Editing a minibinder against the Death-on-curing protein

A phenylalanine at the end of a helix marked the binding site on the Death-on-curing protein of Bifidobacterium dolichotidis. It lay beside a patch of methionines, on a surface bordered by charged side chains, and a 76-residue helical minibinder was modelled across it. Every structure and binding outcome described here was computed rather than measured.

The target sequence was: MIRVNYEEVLHIHDELIRRFGGSFGLRSESSLRAAVDQPYLSFEGKDLYPSIIDKAACLGFGIIQSHAFVDGNKRTGGMCAMMLLSINGISFSPDDQEWRDVLLLVASNKMNRDEFNKWLHAAVE

The starting binder, the first parent sequence, was: MTRRERRRRRRGGFFRLFALQLALRRLFRYARSGSPSEEIIELIRRVLRMAEEEEELFEKLTPEEKEELKELFADF

Modelled complex:
């Protein structure tokens, strides 16, 4: 499988701010690196996030909840999740309004990590 | 509305098209850096097909519809 790395997340954030507006800025490199690395963690020889969909949900949720950027955490987390699915050949074409609403629920702590994972699995299929 | 009905009525998404374009840029970089495996070549074909389909849907949008989609993700 192909990963989305830290440098790519920075570039994606830059492009999203340029295209959609908002303020540039990274408040916490360490928080962002933790969020970007988490999808690929294993414990006792088993992936914590086994499927590509599990990894994409973890990546998106982690970036949003990291608050690592001054602005654009929702957009960046959502775009990185979509890119991880896309680069691995998984089709994900959500209703745009629904996707926006889900990302907002994650950012406002109204949808937790497990709920977002389940939603993403349902939305891909 | 069912998932199939939503797909029939789906208009192109600016955000999804951007994600597909990012994915293709990364895959082409892999292909240029060496001899890509058959798996990478097939992945490129798959992502190209998805991007072409999304681009067709996006190009059917009016300028006003494109702006509406862009605004869904502005400053939220």
């Amino acid at each position: 499988m192909i990963r989305v790395n830290y440098e790519e997340v920075l570039h994606i954030h830059d492009e999203l701010i340029r295209r959609f507006g908002g303020s540039f800025g990274l408040r916490s490199e360490s928080s962002l690196r933790a969020a970007v690395d988490q999808p690929y963690l294993s414990f006792e020889g088993k992936d914590l996030y086994p499927s590509i969909i599990d990894k994409a949900a973890c990546l998106g949720f982690g970036i949003i909840q990291s608050h690592a950027f001054v602005d654009g955490n929702k957009r960046t987390g959502g775009m990185c999740a979509m890119m991880l699915l896309s680069i691995n050949g998984i089709s994900f074409s959500p209703d745009d309004q629904e996707w926006r609403d889900v990302l907002l629920l994650v950012a406002s702590n109204k949808m937790n990590r497990d709920e977002f994972n389940k939603w993403l699995h349902a939305a891909v299929e | 509305m069912t998932r199939r009905e939503r797909r029939r009525r789906r208009r192109g998404g600016f955000f999804r098209l951007f994600a597909l374009q990012l994915a293709l840029r990364r895959l082409f970089r892999y292909a240029r850096s060496g001899s890509p495996s058959e798996e990478i070549i097939e992945l490129i074909r798959r992502v190209l097909r998805m991007a072409e389909e999304e681009e067709e849907l996006f190009e059917k949008l009016t300028p006003e519809e494109k702006e509406e989609l862009k605004e869904l993700f502005a400053d939220f």

The first mutant carried L22K and L69Y. Binder L22, in helix 2, had rested on target I12, M79 and M83, and L69, in helix 4, on target D96. The variant was dropped, with far worse predicted binding. No reliable pose emerged. Burying a charge among nonpolar side chains was a likely cause, although the edits were not separated.

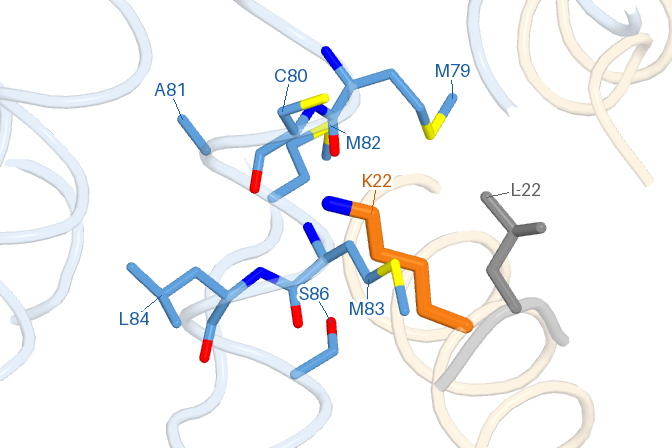
L22K laid onto the parent's pose, with the old side chain gray, the new one orange, and target residues including M79, M82 and M83 blue. The close-ups each come from a single predicted structure, whose polar contacts are dashed; the discussion ignores those that don't recur across predictions.

L22Y was then paired with R26H. Near L22's nonpolar patch, binder R26 had formed a salt bridge with target E8, hydrogen-bonded to the target's R3 backbone and touched its I87. The predicted result was a loss of binding relative to the parent sequence. Y22 met target H11 but left M79, while H26 hydrogen-bonded to E8 without the salt bridge or backbone bond. Either altered packing or histidine's shorter reach could have contributed.

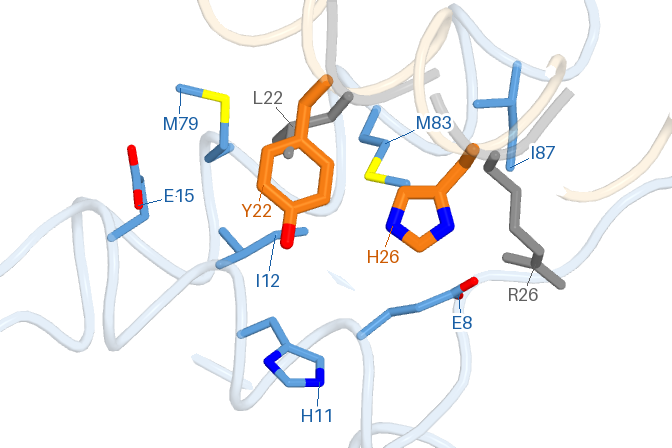
R26H and L22Y with target E8, H11, I12, M79 and M83.

The next mutant combined F18I and F73W. Binder F18, in helix 2, had touched target E15, L16, R19 and M79, and F73, in helix 4, had sat among target F20, R75, D96, W99 and R100. The effect on predicted binding was positive, and both edits entered the parent sequence. I18 lay against target R19, F20 and M79, while W73 reached L103 and hydrogen-bonded to D96. Tryptophan's larger ring and NH donor plausibly suited this partly polar pocket, but neither edit could be credited alone.

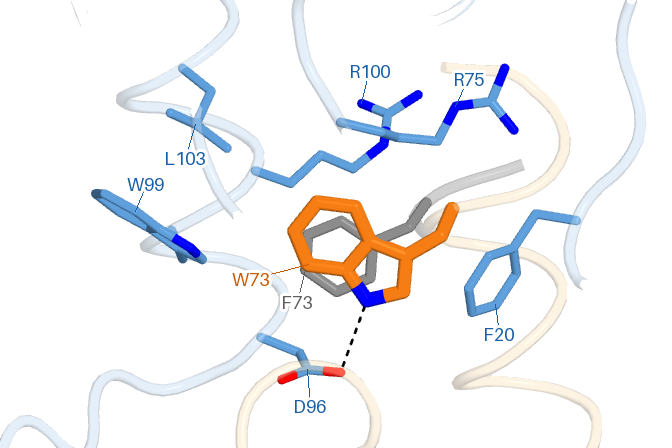
F73W with target F20, D96, W99, R100 and L103.

L20F came with F76L. Binder L20 had grazed target S86, and the terminal F76 had lain against target K74, R75, R100, L103 and L104. Predicted binding was impaired. F20 of the binder settled on S86, and L76 kept its neighbours without the backbone hydrogen bond to R75. Binder R16 also lost its bonds to target S91 and F92, suggesting that added bulk had disturbed helix 2.

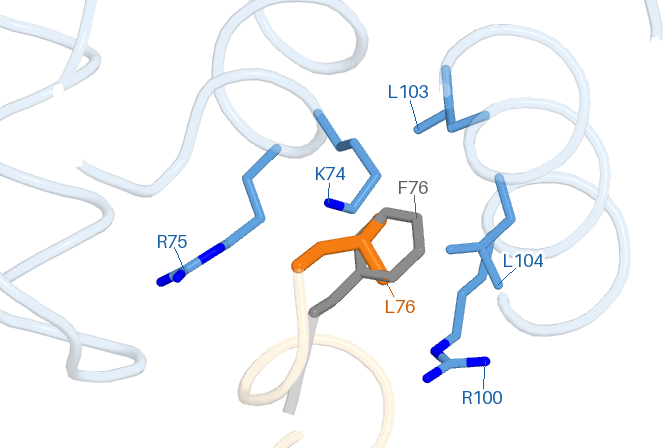
F76L with target K74, R75, R100, L103 and L104.

L22Y returned with V47M. Binder L22 had covered target I12, M79 and M83, whereas V47, in helix 3, had scarcely reached target S86. This variant was predicted to bind worse and was discarded. Y22 kept those partners and hydrogen-bonded to target E15, and M47 rested on S86, but binder F15 left target L16. Both tyrosine mutants had lost that contact, hinting that the ring fitted less well than leucine.

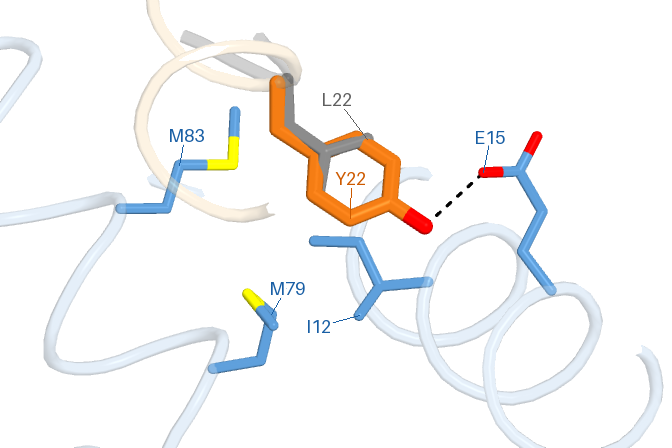
L22Y with target I12, E15, M79 and M83.

A74V and F76M altered the binder's tail, where A74 had brushed target F20 and R75, and F76 had occupied the site around target L103. The prediction was parity with the parent sequence. V74 remained marginal, while M76 retained the phenylalanine's contacts, so a flexible nonpolar chain appeared able to replace the ring.

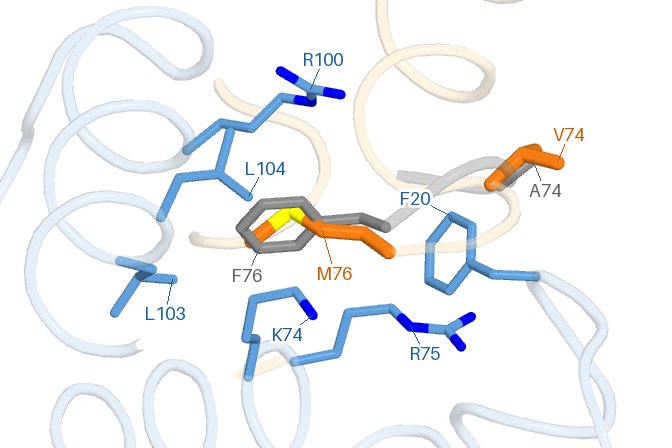
F76M and A74V with target F20, K74, R75, R100 and L103.

I18N and R25E changed helix 2. Binder I18 had touched target R19, F20 and M79, and R25 had formed a salt bridge with target E15. The effect on computed binding was negative. N18 hydrogen-bonded to R19 but gave up the nonpolar packing, and E25 only grazed target H11. Lost packing was a plausible cause, possibly compounded by placing an acid near E15.

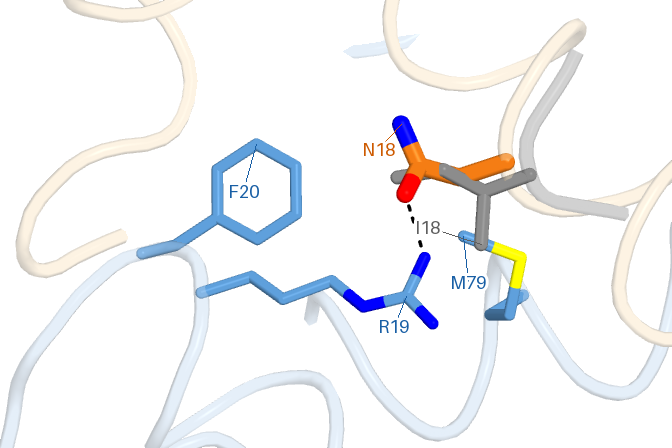
I18N with target R19, F20 and M79.

L72Q and D75A followed in helix 4. Binder L72 had leaned on target D96, Q97 and R100, and D75 had only skimmed R100. Predicted binding was preserved, and the parent sequence stayed, as it did after any tie. Q72 touched and hydrogen-bonded to R100, while A75 found no steady partner. This polar rim probably had little need for leucine.

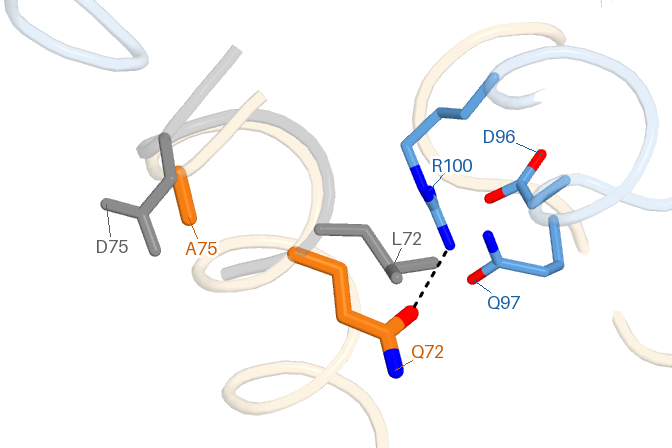
L72Q and D75A with target D96, Q97 and R100.

Another mutant joined L43F to F76L. Binder L43, in helix 3, had touched target N88, and F76 had filled the terminal site. The variant was rejected, its predicted binding far worse. L76 kept the old contacts, while F43 spread over target I87, N88 and G89, and binder R16 lost its bond to target S91. The larger residue at 43 may have shifted the binder, though the contacts did not explain so large a loss.

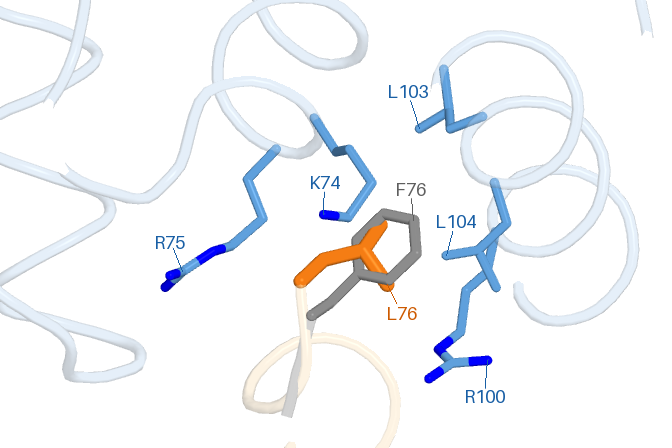
F76L among target K74, R75, R100, L103 and L104.

F14Y was tried with R25K. Binder F14, early in helix 2, had touched target F20 and bonded through its backbone to target D96, while R25 had paired with target E15. Predicted binding came out level with the parent sequence. Y14 kept both interactions, and K25 made no lasting contact, which suggested that this salt bridge was dispensable.

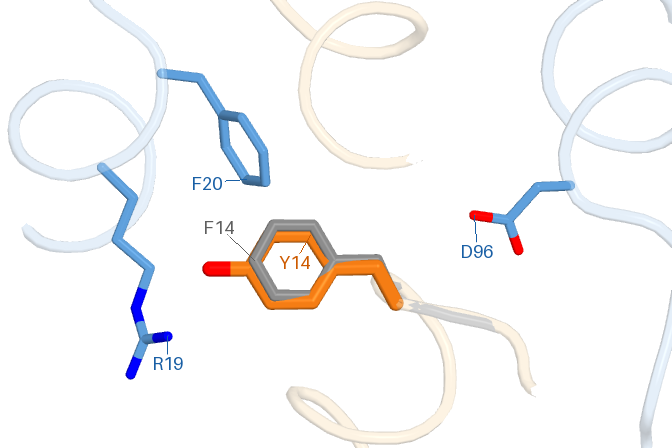
F14Y with target R19, F20 and D96.

F14Y next accompanied R46E. Binder F14 had lain on target F20, and R46, in helix 3, on target G89. The effect on modelled binding was neutral. Y14 again preserved the contacts, and E46 drew back from G89. Tolerance of a charge reversal implied that position 46 contributed little.

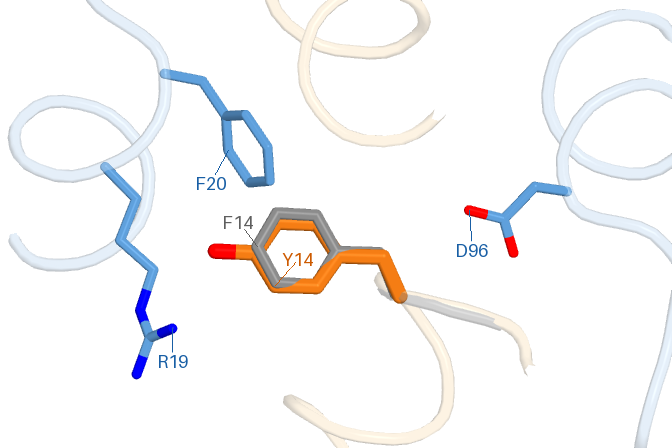
F14Y beside target R19, F20 and D96.

R3E and F76M changed opposite ends of the binder. Its R3, in helix 1, had touched target E125 and bonded to that residue's backbone, and F76 had held the site around target L103. Predicted binding was maintained. E3 had no stable partner, while M76 kept the terminal packing, so the helix 1 contact seemed to matter little.

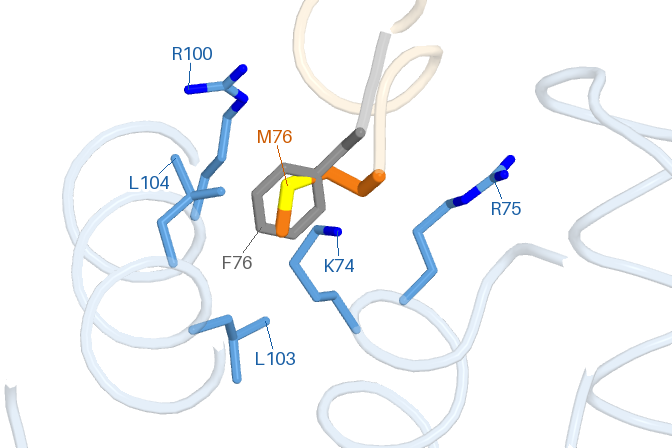
F76M with target K74, R75, R100, L103 and L104.

R26D was combined with W73Q. Binder R26 had engaged target R3, E8, M83 and I87, and W73 had filled the pocket lined by target F20, D96 and W99. The variant was dropped as a far worse predicted binder, and it could not be placed reliably. Aspartate may have repelled E8, and glutamine probably lacked the surface to replace tryptophan.

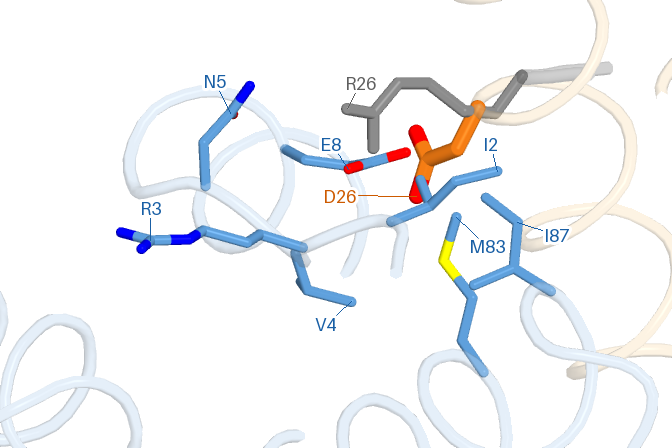
R26D laid onto the parent's pose, with target R3, E8, M83 and I87.

R10M came with L27Y. Binder R10, in a loop, had touched target S93, and L27, in helix 2, target I87. The result was a large predicted loss against the parent sequence. M10 made no steady contact, while Y27 reached target I2 and hydrogen-bonded to the I87 backbone. Binder F15 left target F20, so the helix may have shifted, but the size of the loss remained unexplained.

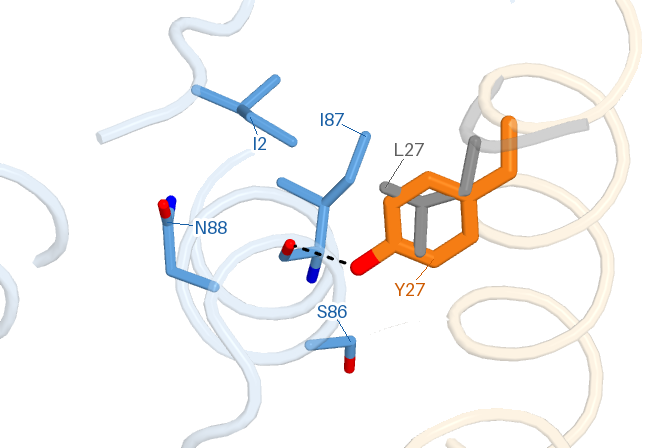
L27Y with target I2, S86, I87 and N88.

I18S and V47H followed. Binder I18 had nestled against target R19, F20 and M79, and V47 had just brushed target S86. The effect on predicted binding was strongly negative. S18 hydrogen-bonded to R19 and H47 to S86, yet the packing at position 18 vanished. As with asparagine, new polar bonds apparently failed to repay lost nonpolar contact, although H47 may have shared the blame.

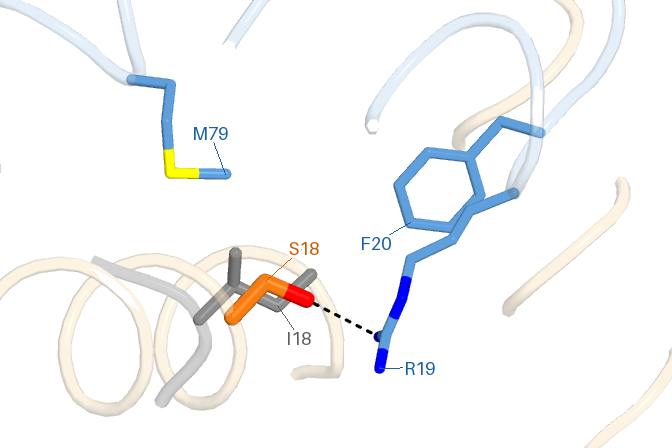
I18S with target R19, F20 and M79.

F14L and F76L exchanged two binder rings for leucines. F14 had touched target F20, and F76 target K74, R75, R100, L103 and L104. Predicted binding was improved, and both edits joined the parent sequence. The leucines kept those neighbours, L76 made a backbone hydrogen bond to K74, and binder L43 and A74 gained contact with target I87 and F20, respectively. Smaller side chains may have allowed closer seating. Since F76L had also appeared in two losing mutants, its companion edit seemed to matter.

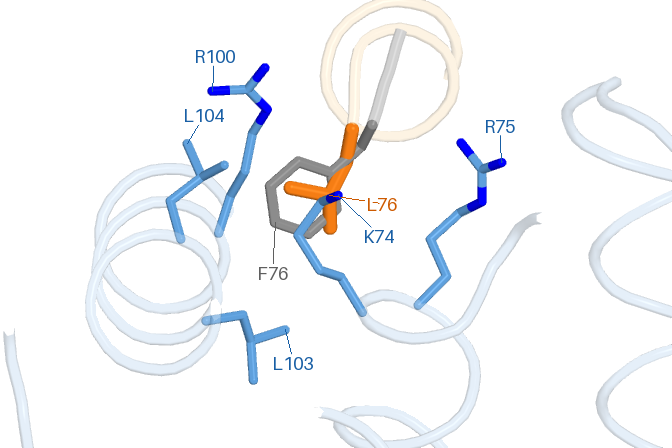
F76L beside target K74, R75, R100, L103 and L104.

F15W was paired with L72R. Binder F15, in helix 2, had sat among target L16, F20, R75, M79 and M82, and L72 against target D96, Q97 and R100. The variant was set aside for weaker predicted binding. W15 traded L16, F20 and M79 for target W99 and L103, R72 hydrogen-bonded to Q97, and binder W73 lost its bonds to D96 and R75. The new tryptophan may have crowded the existing one.

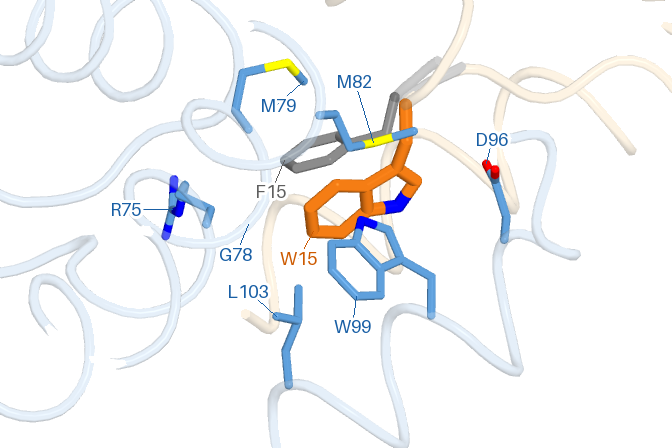
F15W with target R75, M79, M82, W99 and L103.

F15Y was combined with R16Q. Beside F15's largely nonpolar pocket, binder R16 had touched target M82, F92 and S93 and hydrogen-bonded to S91 and the F92 backbone. Computed binding matched that of the parent sequence. Y15 kept the pocket and bonded to the target's R75 backbone, while Q16 retained the F92 bond and added one to target S86. Both edits probably preserved enough of the original shape and bonding.

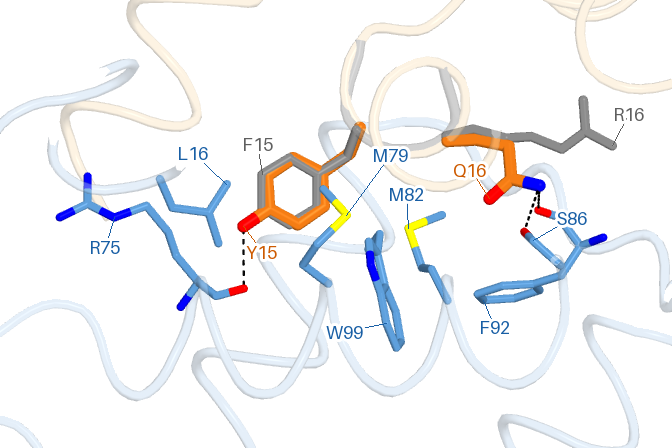
F15Y and R16Q with target L16, R75, M79, M82, S86 and F92.

The best design overall carried F14L, F18I, F73W and F76L. It had a confidently modelled interface and was predicted to bind better than the starting binder.

Its sequence was: MTRRERRRRRRGGLFRLIALQLALRRLFRYARSGSPSEEIIELIRRVLRMAEEEEELFEKLTPEEKEELKELWADL

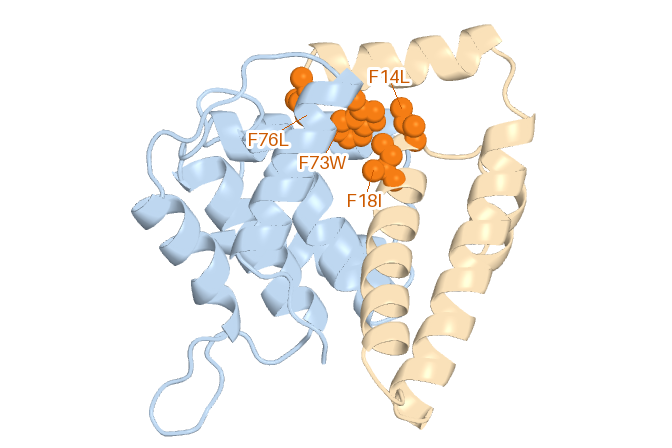
The whole final complex, with the target pale blue, the binder pale orange and the side chains that differ from the start as orange spheres.

The predictions favored a binder whose helix 2 laid moderately sized nonpolar side chains over target F20, M79, M82 and M83: leucine at binder positions 14 and 22, phenylalanine or tyrosine at 15, and isoleucine at 18. Alongside these, they favored a hydrogen-bond donor at 16, arginine at 26 facing target E8, tryptophan at 73 beside target D96 and W99, and a nonpolar residue at 76. Binder positions 3, 25, 46 and 75 appeared more forgiving.

Because edits always came in pairs, each preference remained an inference. The changes to avoid appeared to be polar residues at binder position 18, a charge at 22, an acid at 26, loss of the ring at 73, tryptophan at 15, and added bulk at 20, 22, 27, 43 or 47. On this target, predicted binding seemed to depend more on well-fitted nonpolar packing than on extra hydrogen bonds.